The target is a TipAS antibiotic-recognition domain-containing protein from the Parcubacteria group, possibly just one domain of it. Its site is largely helical, with aromatic and aliphatic side chains interspersed with charged ones.

Target sequence: MEIYTEEAKQRWGHTEAFKQSQERVKQMGKAGLAKVLEEAGALTQEIAAAMKNGLAPKSEEVQKLITRHYDGLRAFYEPNLQMYRGMAKMYVDDPRFKANYENVAVGLAEYMRDGMLHYANTQEANKS

The starting design is a 63-residue minibinder: SEEAYEGMSPEQREIYDFMQRVLPKIPELKKKLKEDPGDEELEEEITKLVSILFILWAIWAEQ

Modelled complex:
């Protein structure tokens, strides 16, 4: 349904974030974008497997997966830690965002939130 | 939650409200794709909506 794409462009298309994202998507092309989303899905499965294996979200192994998740956002825009914290919080606070993770594995939404917040805390400490 | 929503700026609320309209479409379309695997139009529609959500999330965070 293109009505949502057209509304978003009309309301926020003037922003630099929207323009940057559109240019990056255009440069990826249809196949490139599909591959990025497929890899994001596979990464979610890897994180779910780590959770099922009893690895802590703050562990080095899981944090490598979270780093790949954060870096993957660059396909669309340049991420920052404030945005990442907000995203992590919304995965638990919003039923619709939460459902996307819970459909993969029970408890994954909170696991992702904990892993993402730890990543953001660690990266902020390294910068200061 | 209502507390998180009321803590948002007016611009953040507009973006959040729009995302709430788009989010339910993703599982609806994925369910249809399961019934017709390889439907390129459905795959493209899902891809576009997910891309828009990522873009709007970035704008939301910058408010």
């Amino acid at each position: 349904m293109e009505i949502y794409t057209e509304e978003a462009k009309q309301r926020w298309g003037h922003t630099e974030a929207f323009k940057q994202s559109q240019e990056r998507v255009k440069q990826m092309g249809k196949a490139g974008l599909a591959k990025v989303l497929e890899e994001a899905g596979a990464l979610t499965q890897e994180i779910a497997a780590a959770m099922k294996n009893g690895l802590a979200p703050k562990s080095e192994e899981v944090q490598k997966l979270i780093t790949r998740h954060y870096d993957g956002l660059r396909a669309f825009y340049e991420p920052n830690l404030q945005m990442y914290r907000g995203m992590a919080k919304m995965y638990v606070d919003d039923p619709r965002f939460k459902a996307n993770y819970e459909n993969v594995a029970v408890g994954l939404a909170e696991y992702m939130r904990d892993g993402m917040l730890h990543y953001a805390n660690t990266q902020e400490a390294n910068k200061s | 939650s209502e507390e998180a929503y009321e803590g948002m700026s007016p611009e953040q609320r507009e973006i959040y409200d729009f995302m709430q309209r788009v989010l339910p479409k993703i599982p609806e379309l994925k369910k249809k794709l399961k019934e017709d695997p390889g439907d390129e139009e459905l795959e493209e529609e899902i891809t576009k909506l997910v891309s828009i959500l990522f873009i709007l999330w970035a704008i939301w965070a910058e408010q």

The binder's second helix lies against target Y4, W12 and R96, while its third runs past target F18, L37, F76 and M90. All structures and binding outcomes here are computed, and none is measured. Each trial applies one or more swaps to the reference, meaning the best design so far.

## Trial 1: E14R/F18P/Q20L/F54Y

Against the target, E14R/F18P/Q20L/F54Y makes for a worse predicted binder. Binder position 14 loses its salt bridge to target R11, and position 20 its hydrogen bonds to target D94 and R96. Binder F18 sits against target Y4, E7, A8 and W12, whereas proline reaches only W12 and may strain the helix. Binder Y54 adds contact with target L37. Any of the losses could be responsible.

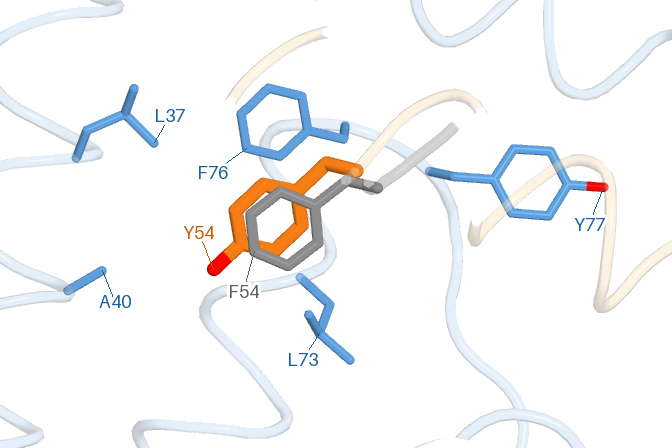
F54Y beside target L37, L73 and F76, with the old side chain gray, the new one orange and target residues blue. Here and below, any dashes link polar atoms that lie close in one sampled model; a bond that most other predictions lack is treated as absent in the text.

## Trial 2: F54Y

Predicted affinity after F54Y alone is essentially unchanged. Tyrosine keeps the ring's contacts with target L73 and F76 and adds L37, to no clear benefit. This points to the other swaps as the trouble in trial 1. The starting design remains the reference.

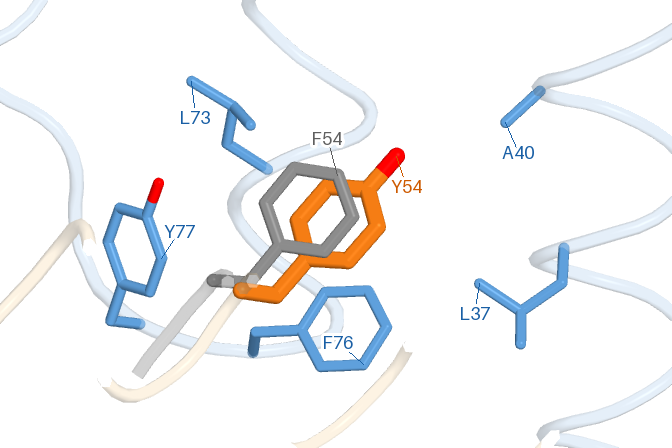
F54Y among target L37, L73, F76 and Y77.

## Trial 3: L49Q

The L49Q swap reduces modelled affinity. Leucine on the binder's third helix rests against target Y4, while glutamine only grazes target E2, Y4 and T5. A polar amide is probably a poor substitute for hydrocarbon beside this ring.

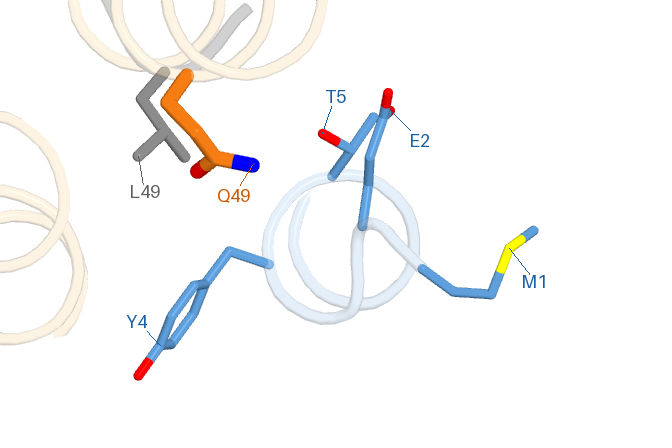
L49Q near target E2, Y4 and T5.

## Trial 4: E14N/F18R

E14N/F18R makes for a far worse binder in the prediction. No reliable bound arrangement emerges, so the new contacts are unknown. Plausibly, it is costly to remove the acid paired with target R11 while pushing a positive charge between target Y4 and W12.

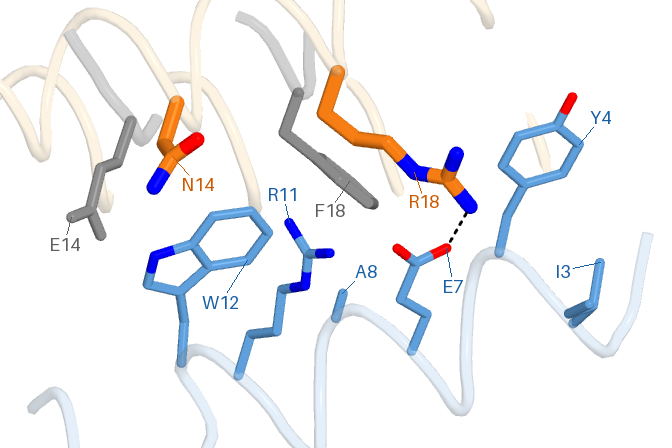
E14N/F18R with target Y4, E7, R11 and W12.

## Trial 5: Y16F/F18Y/E44D/E45M

Computed affinity after Y16F/F18Y/E44D/E45M is reduced. Binder positions 16 and 45 keep their packing but lose hydrogen bonds to target D94 and the target M1 backbone, respectively. Binder Y18 gains one to the target Y4 backbone, and binder D44 settles against target K30. The lost bonds may matter, but their effect is not isolated.

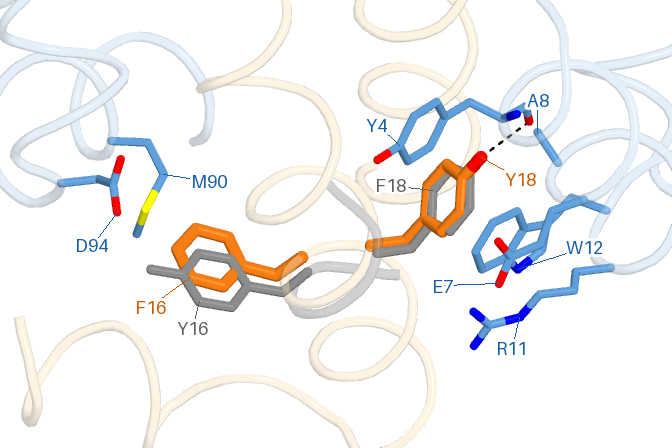
Y16F/F18Y with target Y4, W12, M90 and D94.

## Trial 6: K25V

The K25V swap is about neutral for predicted affinity and is not kept. Valine preserves the contact with target Y4, and both it and binder L29 now touch target M1. The lysine's charge seems dispensable here.

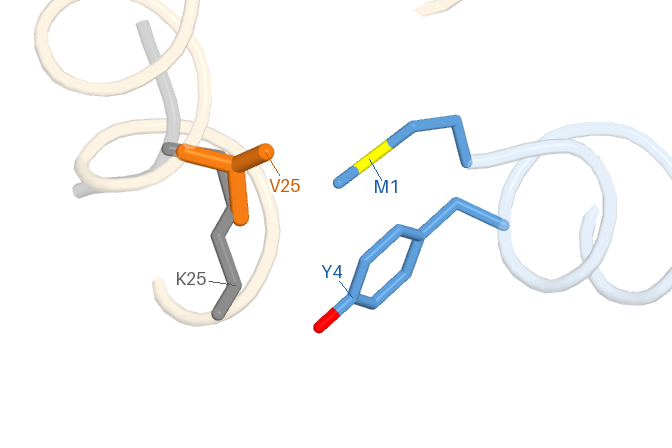
K25V beside target M1 and Y4.

## Trial 7: F18Y

On its own, F18Y makes for a worse predicted binder. The tyrosine forms a hydrogen bond to the target Y4 backbone but loses contact with target A8. This spot appears to suit a plain phenyl ring, perhaps because burying a hydroxyl costs more than the bond returns.

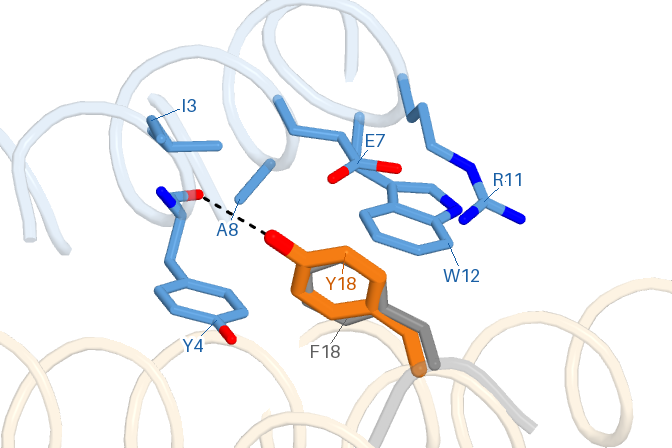
F18Y among target Y4, E7, A8 and W12.

## Trial 8: I15M/Y16L

Modelled affinity after I15M/Y16L is about the same, and the reference stands. Methionine covers target W12 as isoleucine does. Leucine gives up the hydrogen bond to target D94 and only brushes target M90. Contacts along the binder's third helix shift too, with gains that may offset the losses.

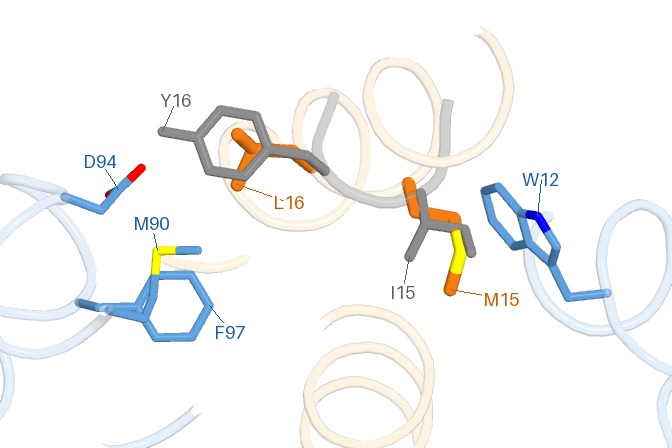
I15M/Y16L with target W12, M90, D94 and F97.

## Trial 9: E14I/L49I/L56I/I59L

The E14I/L49I/L56I/I59L swaps sharply reduce predicted affinity. The salt bridge to target R11 disappears, and binder I49 has no stable hold on the target. Binder I56 and L59 actually reach more of the surface around target W12 and F18. The losses at 14 and 49 are plausible causes, though altered branching at 56 and 59 may also fit poorly.

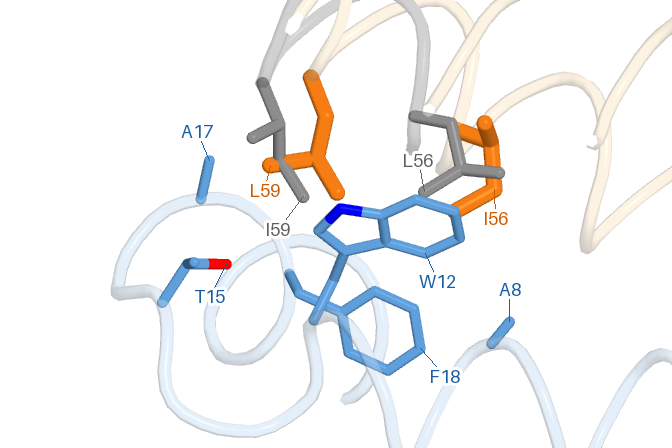
L56I/I59L against target A8, W12, A17 and F18.

## Trial 10: E44G/L56I

E44G/L56I makes for a worse modelled binder. Binder position 44 only skims target K30 either way. Binder I56 adds target A8 and F18, but binder I52 loses target A8 and binder I59 loses target W12. Isoleucine may displace its neighbors, and flexible glycine may weaken the helix.

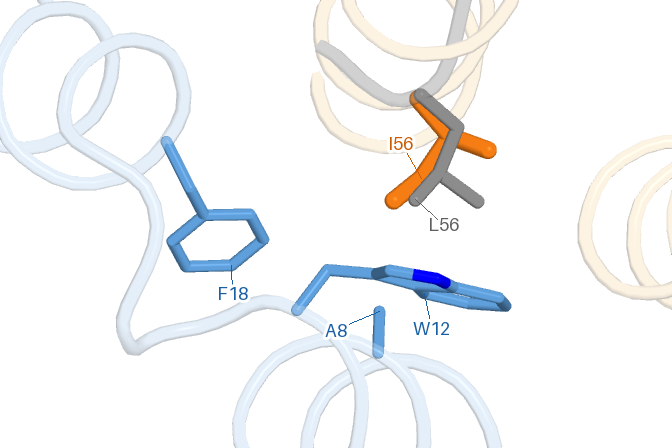
L56I beside target A8, W12 and F18.

## Trial 11: Y16E/K25Y

Expected affinity after Y16E/K25Y is lower. Glutamate still touches target M90, but replaces a hydrogen bond to target D94 with a nearby like charge. Binder Y25 contacts target M1 and Y4, as the tolerated valine does, so repulsion at position 16 is the likelier, though unproven, cause.

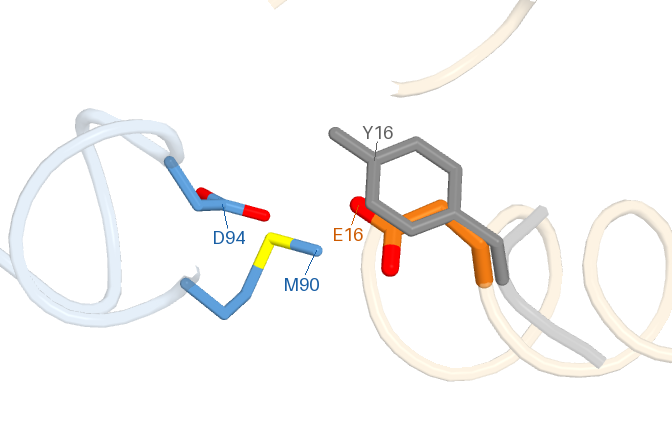
Y16E near target M90 and D94.

## Trial 12: K48Y

The K48Y swap enhances predicted affinity, and this design becomes the reference. Lysine's salt bridge to target E2 gives way to packing against target T5 and V25 and a hydrogen bond to target Q22. Binder I55 and L56 gain contacts, while binder L49 and I52 lose some. The ring may seat the third helix better against the target's nonpolar surface.

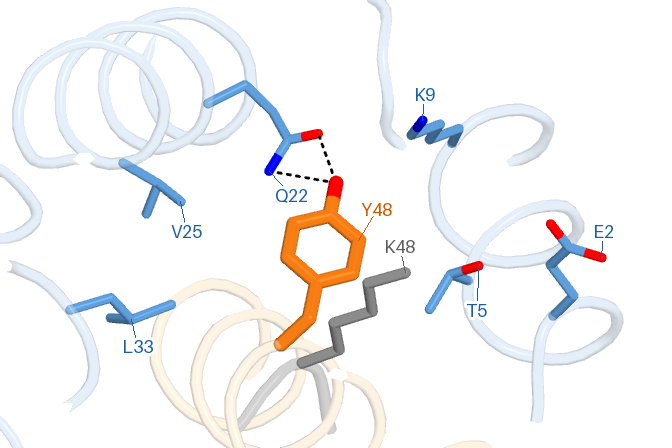
K48Y among target E2, T5, Q22 and V25.

## Trial 13: A4M/I55V/W57L/E62M

A4M/I55V/W57L/E62M makes for a better predicted binder, and all four swaps carry forward. Binder M4 brings the first helix onto target M90 and D93. Valine at 55 keeps isoleucine's partners, and leucine at 57 retains target M87, M90 and F97 but not Y91. Binder M62 lies against target Q82 and M83, giving up glutamate's hydrogen bonds. Broader nonpolar coverage may explain the gain, but no single swap can be credited. Binder Y48 also loses its bond to target Q22, suggesting that bond is not essential.

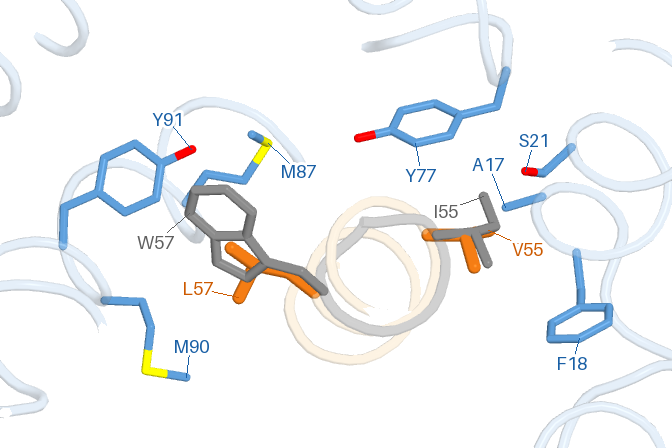
I55V/W57L with target F18, Y77, M87 and M90.

## Trial 14: I15T/F54N

Computed affinity after I15T/F54N is improved, and both swaps join the reference. Threonine stays against target W12 and adds a hydrogen bond to it, while binder I59 regains contact with that ring. Asparagine gives up phenylalanine's packing against target L37 and F76, keeping only glancing contacts. The new bond is an appealing explanation, but neither swap is tested alone.

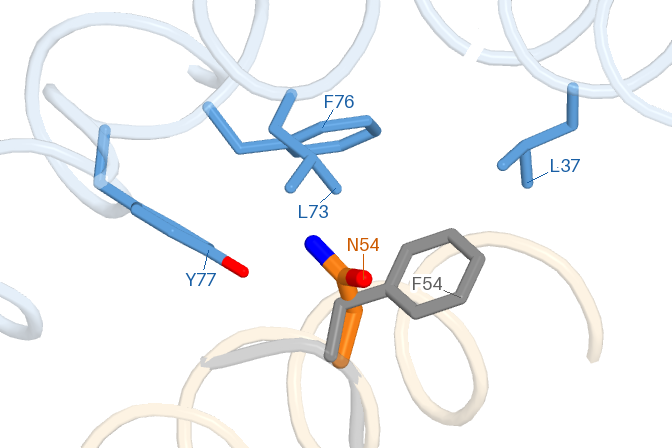
F54N near target L37, L73, F76 and Y77.

## Trial 15: E40D

The E40D swap is roughly neutral for modelled affinity and is not retained. The shorter acid loses the salt bridge to target K30, which suggests that this pairing contributes little.

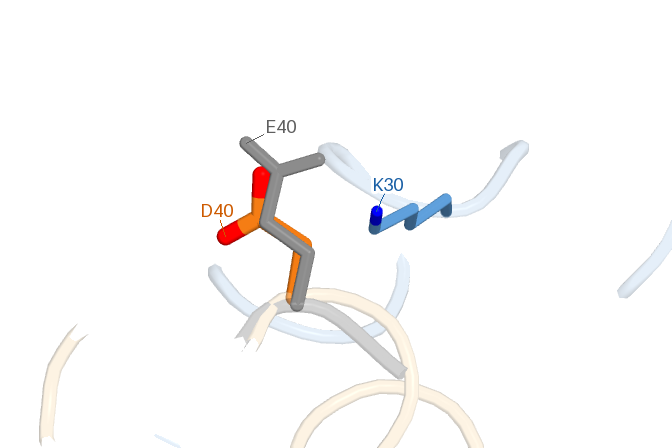
E40D beside target K30.

## Trial 16: N54K

N54K makes for an about equally good predicted binder, so asparagine stays. Lysine's long chain restores packing against target L37 and F76 without a clear gain. As in trial 2, more contact at position 54 seems to count for little.

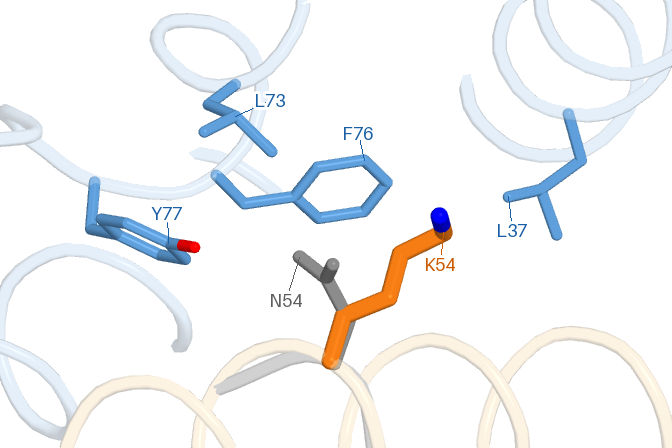
N54K among target L37, L73, F76 and Y77.

## Trial 17: V22I/E44R/S51G/A58I

Predicted affinity after V22I/E44R/S51G/A58I is reduced. Binder positions 22 and 44 keep their respective partners, target Y4 and K30. Glycine at 51 largely lets go of target F76, which the bulkier binder I58 now reaches. Binder T47 loses target L37, and binder I52 loses target F18. Crowding or a looser helix could be responsible, but the contacts do not settle it.

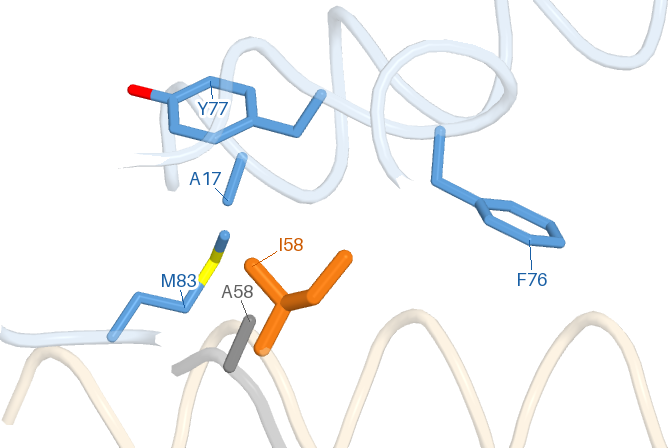
A58I beside target F76, Y77 and M83.

## What the target wants

The best design comes from trial 14 and is predicted to bind far better than the start. It carries A4M/I15T/K48Y/F54N/I55V/W57L/E62M.

Final sequence: SEEMYEGMSPEQRETYDFMQRVLPKIPELKKKLKEDPGDEELEEEITYLVSILNVLLAIWAMQ

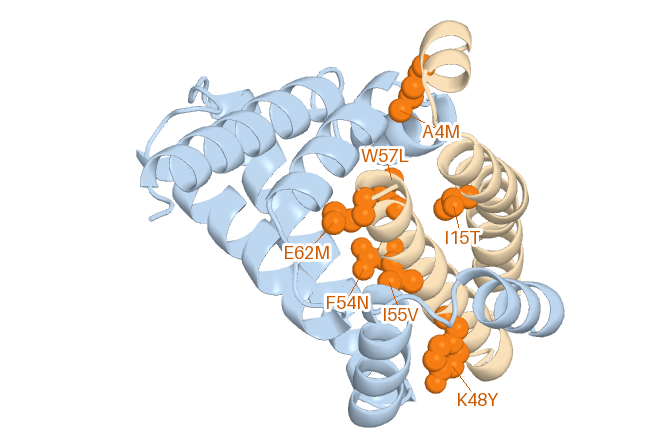
The final complex, with the target pale blue, the binder pale orange and side chains changed from the start as orange spheres.

On the binder's second helix, the predictions favor phenylalanine at 18, between target Y4 and W12, flanked by matched polar groups: glutamate at 14 for target R11, threonine at 15 for target W12, and glutamine at 20 for target D94 and R96. Support for these polar choices comes only from combined swaps.

On the third helix, they favor tyrosine at 48 near target V25 and leucine at 49, both supported by single swaps. The best design also lays aliphatic side chains at 55, 56 and 59 around target F18, leucine at 57 and the first helix's methionine at 4 against target M90, and methionine at 62 against target M83. Binder positions 25, 40 and 54 appear tolerant.

The predictions argue against tyrosine at 18 and glutamine at 49. With less certainty, they also disfavor proline or arginine at 18, losing the acid at 14, an acid at 16 facing target D94, isoleucine at 56, and glycine within the third helix.